# Designing a nanobody against ferredoxin

The target is ferredoxin from Halobacteria.

Target sequence: MTTESVDGETAYRVSVDLNACDGVFACLVRDDRFVEADGGLVGFDPADAVAPIDRTTEEVTATFRDESIDEAQAAAAACPLDAITVEEREGDA

Starting nanobody, numbered sequentially along its chain: QVQLQESGGGLVQAGGSLRLSCAASGSVSYIDDAGWYRQAPGKQREFVAISHEDRTRYAGSVKGRFTISRDNAKNTVYLQMNSLEPEDTAVYYCNVYVDRQYYWGQGTQVTVSA

In silico complex, binder last:
């Protein structure tokens, strides 16, 4: 028997303040979409994002539309410096 | 309160192995996250390995050479380091997450000579 979820997707943005992050990487072990980037900085796996990763010297942001917002929120809650922000989007995110 | 005591560092030639230990004592009910980090002179502290539940993640530069593990009966976290390279030279720090707080060790020096 196959059960399909018809609508459980949420649009949201996940941002990391690169100046605040101290590189503990509790996020990496909780959410596979976070990856190690050059220089000990956090990044995102672009394969899961719905738009190109938006990266500056101070912040990296990925946009998602899926059923996995709770994983991103758990990663943000575990961050010891609160460097990670998850912002739920409605409409044109 | 949790105290961490690291050991196992030292001087080793390239290609060699070391095993680091991090013993947690005090009010240790359950180690949630356990991880290893390192800092070379003049550089930022960098991630090496982290363990949470049955999942582990490694820095790309150490993947396949280093293994994080735990002994829950001893409240001890380990880092097995194989195929060491001079670039692995650093002070290695243990970090644990216990009762919603992070605790750091004082570090143990690892020096890999060419």
């Amino acid at each position: 028997m196959t059960t399909e979820s018809v609508d459980g997707e949420t649009a949201y943005r996940v941002s990391v303040d690169l100046n605040a992050c101290d590189g503990v990487f509790a996020c990496l072990v909780r959410d596979d979409r976070f990856v190690e980037a050059d220089g000990g900085l956090v990044g995102f796996d672009p394969a899961d994002a719905v738009a190109p990763i938006d990266r500056t010297t101070e912040e990296v942001t990925a946009t998602f539309r899926d059923e996995s917002i709770d994983e991103a929120q758990a990663a943000a809650a575990a961050c010891p410096l609160d460097a990670i922000t998850v912002e739920e989007r409605e409409g044109d995110a | 309160q949790v105290q961490l005591q690291e050991s196992g560092g030292g001087l080793v030639q390239a290609g060699g192995s070391l095993r680091l230990s991090c013993a947690a004592s005090g009010s240790v009910s359950y180690i949630d996250d356990a991880g290893w980090y390192r800092q070379a002179p003049g550089k930022q502290r960098e991630f090496v390995a982290i363990s949470h539940e049955d999942r582990t993640r490694y820095a790309g530069s150490v993947k396949g050479r280093f293994t994080i593990s735990r002994d829950n009966a001893k409240n001890t976290v380990y880092l097995q380091m194989n195929s060491l390279e001079p670039e692995d030279t650093a002070v290695y720090y243990c970090n644990v997450y216990v009762d919603r707080q992070y605790y750091w060790g004082q570090g143990t020096q690892v020096t890999v000579s060419a």

Every structure and binding effect here is computed, not measured.

## CDR2 and target V29

Problem 1. Binder I50 and R55 rest against target V29; R55 also hydrogen-bonds to the V29 and R30 backbone and salt-bridges target D32. What does I50F/R55K do?

Solution. Computed binding goes down, and no reliable pose emerges. Phenylalanine may crowd V29, though either mutation could be responsible. The starting design remains the template, the best so far.

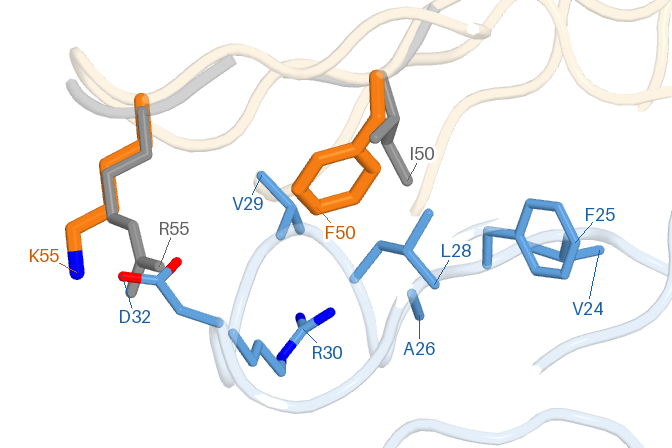
I50F/R55K overlaid on the template's pose, with old side chains gray, new ones orange and target residues, including V29 and D32, blue. In every panel, a dashed line is a polar contact in that particular model; the text counts only contacts that most of the models share.

Problem 2. Binder H52 touches target V29 and R30, while R57 contacts target L28, V29 and D32. What if both change with their neighbours, in I50M/H52G/R55Y/R57M?

Solution. The predicted loss is large, with no dependable pose. Removing a ring and two positive charges probably dismantles the enclosure around V29.

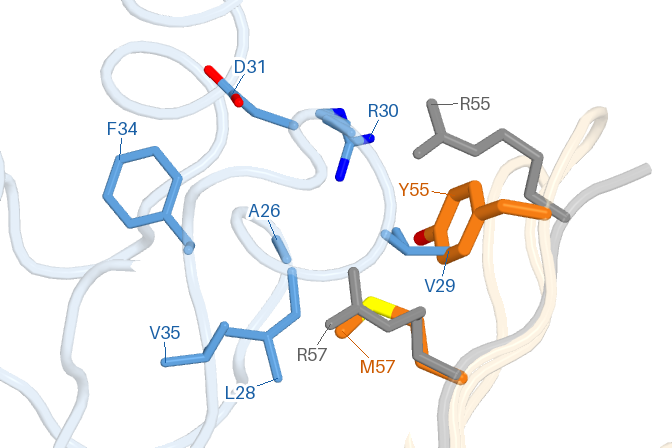
R55Y/R57M overlaid on the template's pose near target L28, V29 and R30.

Problem 3. How does I50T/R57H fare, shortening two side chains that touch target V29?

Solution. It is predicted to bind far more weakly. Its placement is uncertain, but threonine offers less hydrophobic surface, and histidine probably cannot replace the salt bridge to target D32.

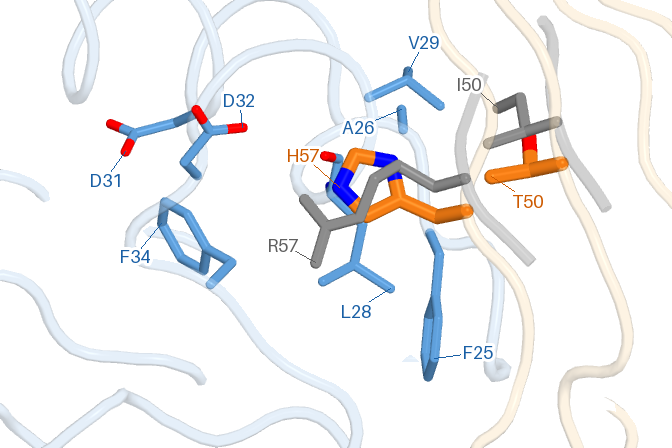
I50T/R57H beside target L28, V29 and D32.

## CDR3 and CDR2

Problem 4. Binder Y102 lies against target P80 and hydrogen-bonds to the A78 backbone; binder T56 grazes target V29. What follows from T56N/Y102W?

Solution. Computed binding is essentially unchanged, so the template stays. W102 keeps both contacts and adds target V24 and A26, binder Y97 settles against A78, and N56 makes no lasting contact. Extra contacts need not improve a prediction.

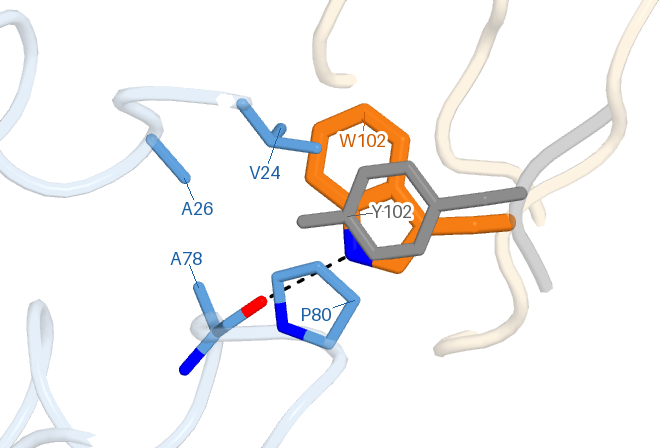
Y102W among target V24, A26, A78 and P80.

Problem 5. Binder N95 only brushes target V24, whereas R55 engages target V29, R30 and D32. What about R55N/N95D?

Solution. The modelled interaction gets much weaker, leaving no trustworthy pose. Both mutations make the binder more negative, which may matter against this acidic target, but neither is tested alone.

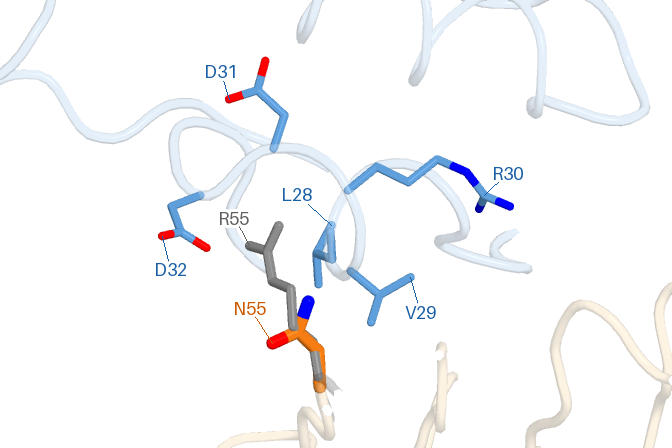
R55N overlaid on the template's pose near target V29, R30 and D32.

Problem 6. R55N/Y102F instead pairs that asparagine with removal of the hydroxyl near target A78. Which way does it go?

Solution. It is predicted to weaken binding. The pose is unresolved, though phenylalanine cannot supply tyrosine's hydrogen bond, which may contribute.

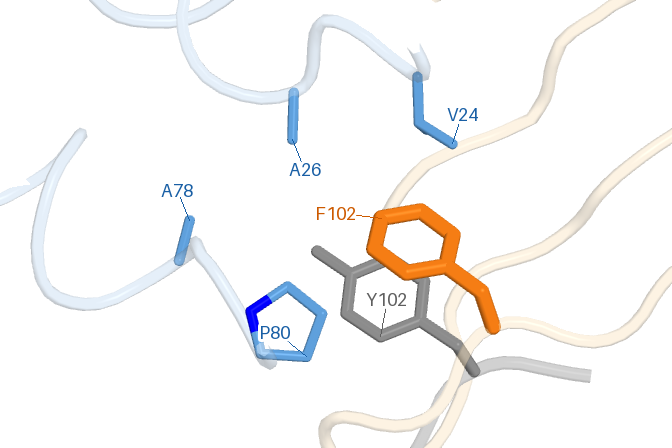
Y102F beside target A78 and P80.

## Around target R30 and E36

Problem 7. Binder D33 salt-bridges target R30, and I50 meets target V29. What does D33R/I50M bring?

Solution. A large predicted loss results, without a credible pose. Arginine facing arginine plausibly turns attraction into repulsion, and methionine may add to the cost.

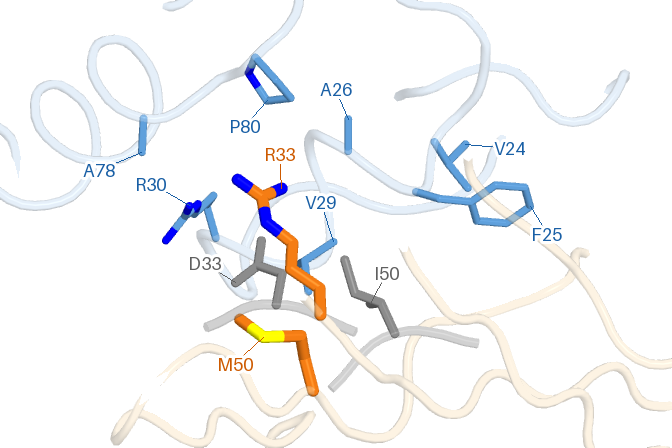
D33R/I50M near target V29 and R30.

Problem 8. Binder D32, A59 and N95 skim target R30, E36 and V24, respectively. How does D32K/I50F/A59L/N95F fare, also changing the contact with target V29?

Solution. Computed binding goes down. No clear pose explains why; lysine near R30 and added bulk near V29 are both suspects.

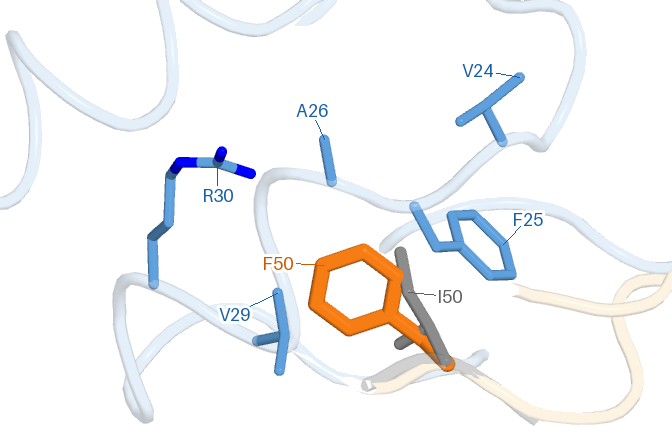
I50F overlaid on the template's pose near target F25 and V29.

Problem 9. R55I/A59T replaces the arginine bonded to target V29, R30 and D32, and the alanine beside target E36. What would you expect?

Solution. This is a predicted gain, and it becomes the template. I55 keeps only the V29 packing, while T59 hydrogen-bonds to E36. Binder F47 gains contact with target L28, and R57 loses its bond to that residue's backbone. The new contacts apparently outweigh those surrendered, though neither mutation earns credit alone.

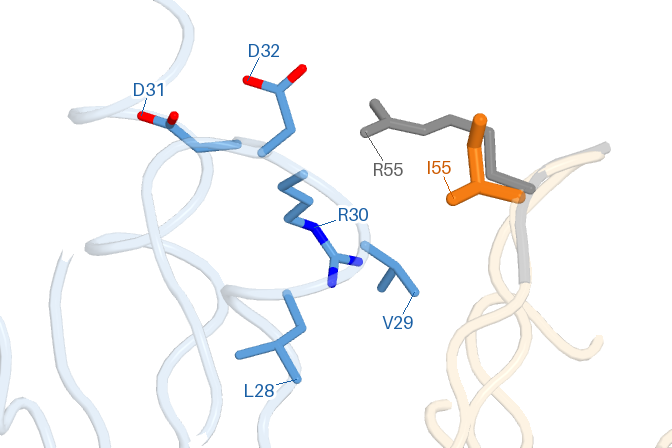
R55I beside target V29, R30 and D32.

Problem 10. Binder Y97 lightly touches target R30, A77 and A78, and I50 still meets V29. What happens with I50M/Y97N?

Solution. The modelled interaction gets far weaker, and its geometry is uncertain. Every variant carrying M50 has lost, hinting that V29 suits branched isoleucine better than flexible methionine.

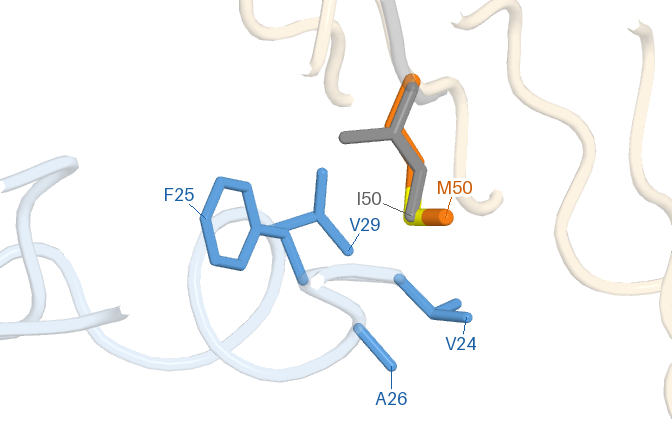
I50M beside target F25 and V29.

Problem 11. Binder D32 grazes target R30, D33 salt-bridges it, and I50 and I55 flank target V29. How does D32E/D33S/I50L/I55L compare?

Solution. Computed binding drops sharply, with no settled pose. Serine lacks the charge for the salt bridge, and leucine's different branching may fit V29 poorly.

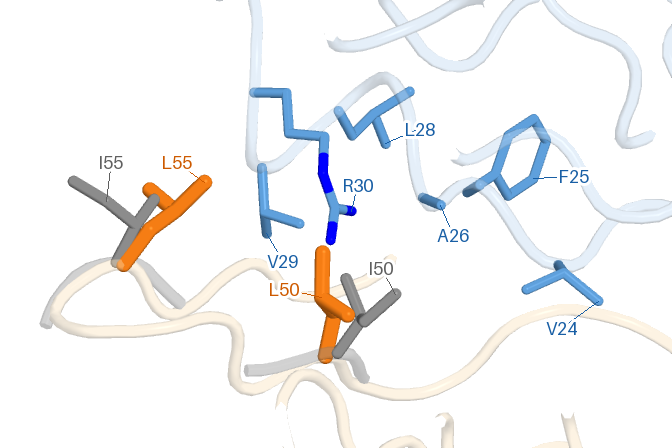
I50L/I55L overlaid on the template's pose around target V29.

Problem 12. Binder H52 touches target V29 and now hydrogen-bonds to R30; Y102 bonds to the target's A78 backbone. What does H52S/Y102F do?

Solution. It is predicted to weaken binding greatly. No pose is convincing, but serine may be too short to replace histidine, while phenylalanine again lacks the hydroxyl.

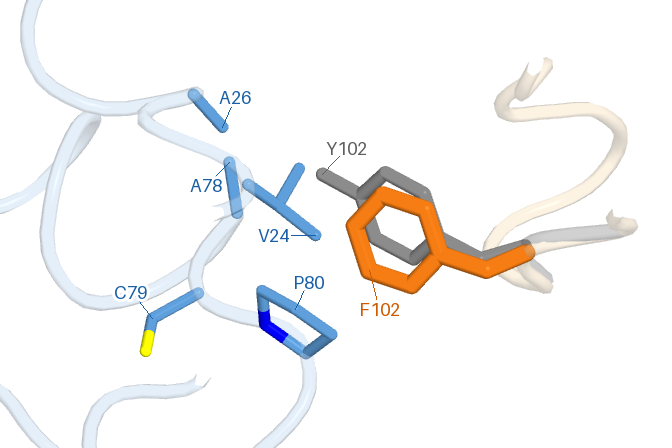
Y102F overlaid on the template's pose near target A78 and P80.

## CDR2 and target D32

Problem 13. Binder T56 has no stable target contact, and R57 lies across target L28 and V29. What comes of T56I/R57K?

Solution. Computed binding goes up, making this the template. K57 keeps the packing and salt-bridges target D32, while I56 remains unengaged. The charge pair is the likelier cause, though an indirect effect of I56 is possible.

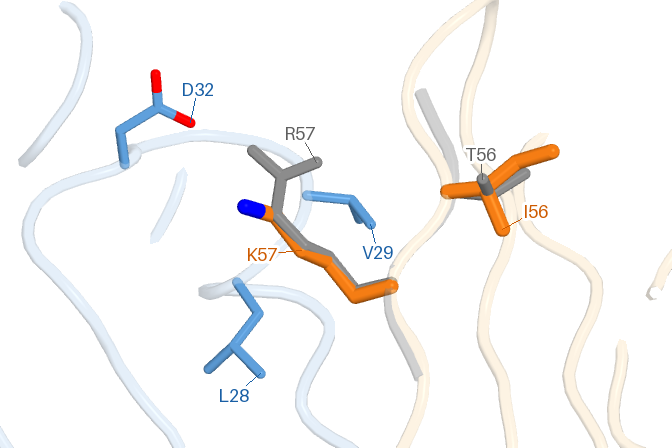
T56I/R57K near target L28, V29 and D32.

Problem 14. Binder K57 pairs with target D32 and T59 with target E36; I56 and D99 hold no steady contact. What about I56T/K57R/T59A/D99N?

Solution. The variant is predicted to bind much more weakly. R57 keeps the packing and bonds to the target's L28 backbone but lacks the salt bridge, and A59 scarcely reaches E36. With T56 and N99 unengaged, losing both links to the acidic side chains probably explains it.

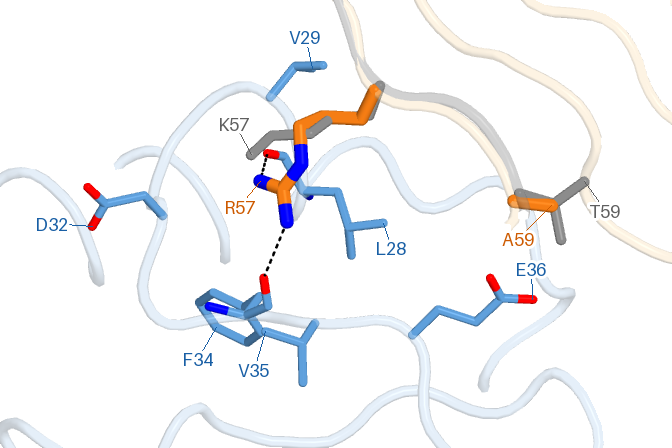
K57R/T59A near target L28, D32 and E36.

## Across the face from target R30 to P80

Problem 15. Binder I55 touches target V29, N95 and Y97 make glancing contacts, and Y102 engages target A78 and P80. Where does I55R/N95D/Y97A/Y102H lead?

Solution. The modelled interaction gets stronger, and all four mutations enter the template. R55 lies against target V29 and R30 and bonds to the R30 backbone. H102 keeps only P80, while D95 and A97 make no persistent contact. Arginine's reach may help, but the contacts leave the cause open. N95D also appeared in a large predicted loss, so its companions matter.

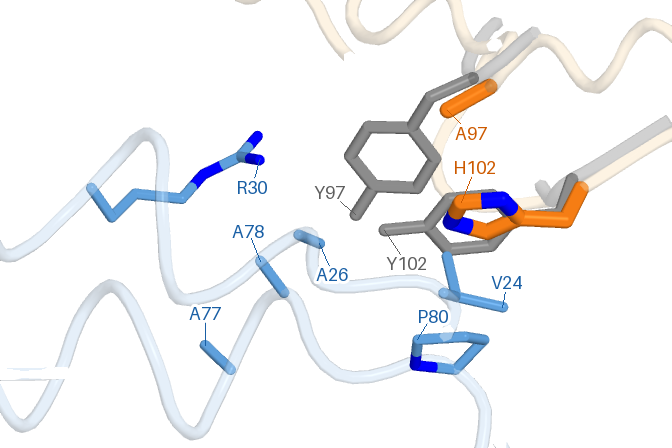
Y97A/Y102H near target A77, A78 and P80.

Problem 16. Binder D32 and D33 now both salt-bridge target R30. What is the effect of D32Y/D33Q?

Solution. Computed binding falls steeply, and the binder cannot be placed reliably. Neutralizing both partners of R30 probably removes an electrostatic anchor.

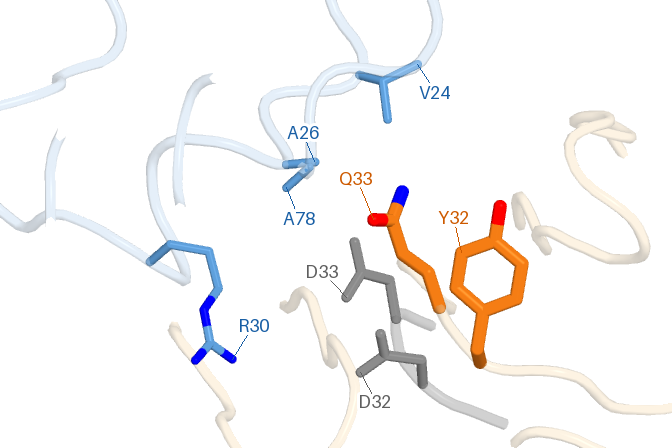
D32Y/D33Q beside target R30.

Problem 17. Binder K57 contacts target L28, V29 and D32, and H102 touches target P80. What if K57R/H102Y restores the starting residues?

Solution. The predicted loss is large, with no assured pose. As in trial 14, replacing K57 accompanies a decline, suggesting that lysine suits this setting, although neither trial isolates it.

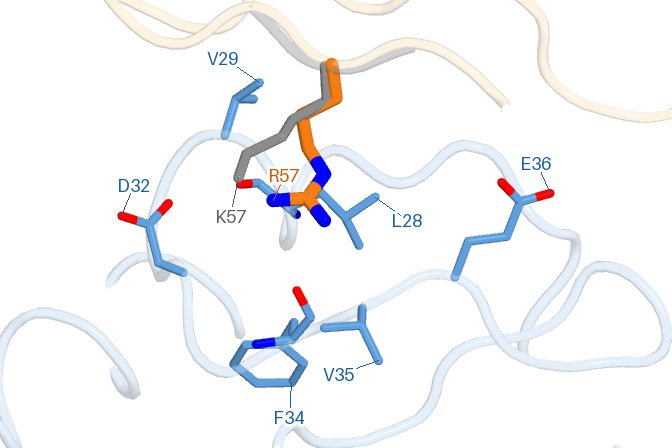
K57R overlaid on the template's pose near target L28, V29 and D32.

## The whole interface

The best design comes from trial 15 and carries T56I/R57K/A59T/N95D/Y97A/Y102H, with R55 restored. It is predicted to bind far more tightly than the start, with moderate confidence in its modelled interface.

Final sequence: QVQLQESGGGLVQAGGSLRLSCAASGSVSYIDDAGWYRQAPGKQREFVAISHEDRIKYTGSVKGRFTISRDNAKNTVYLQMNSLEPEDTAVYYCDVAVDRQHYWGQGTQVTVSA

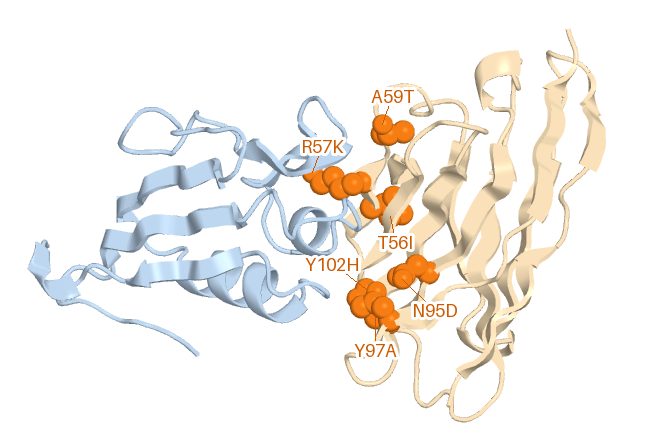
The final complex, with the target pale blue, the binder pale orange and mutated side chains as orange spheres.

The predictions favor a binder that surrounds target V29 and complements the nearby charges. That means branched, hydrophobic I50, histidine at 52, and arginine or isoleucine at 55. Binder aspartates 32 and 33 pair with target R30, K57 with target D32, and the T59 hydroxyl with target E36. Target P80 accepts tyrosine, tryptophan or histidine at binder position 102.

The framework contributes contacts that no trial mutates: binder Y37 and W104 on target V24, F47 on target F25, and R45 on target D22.

The predictions disfavor replacing I50, shrinking H52, removing the CDR1 acids, placing phenylalanine at 102, or giving up K57 and T59. Because every trial combines mutations, each single-position preference remains an inference.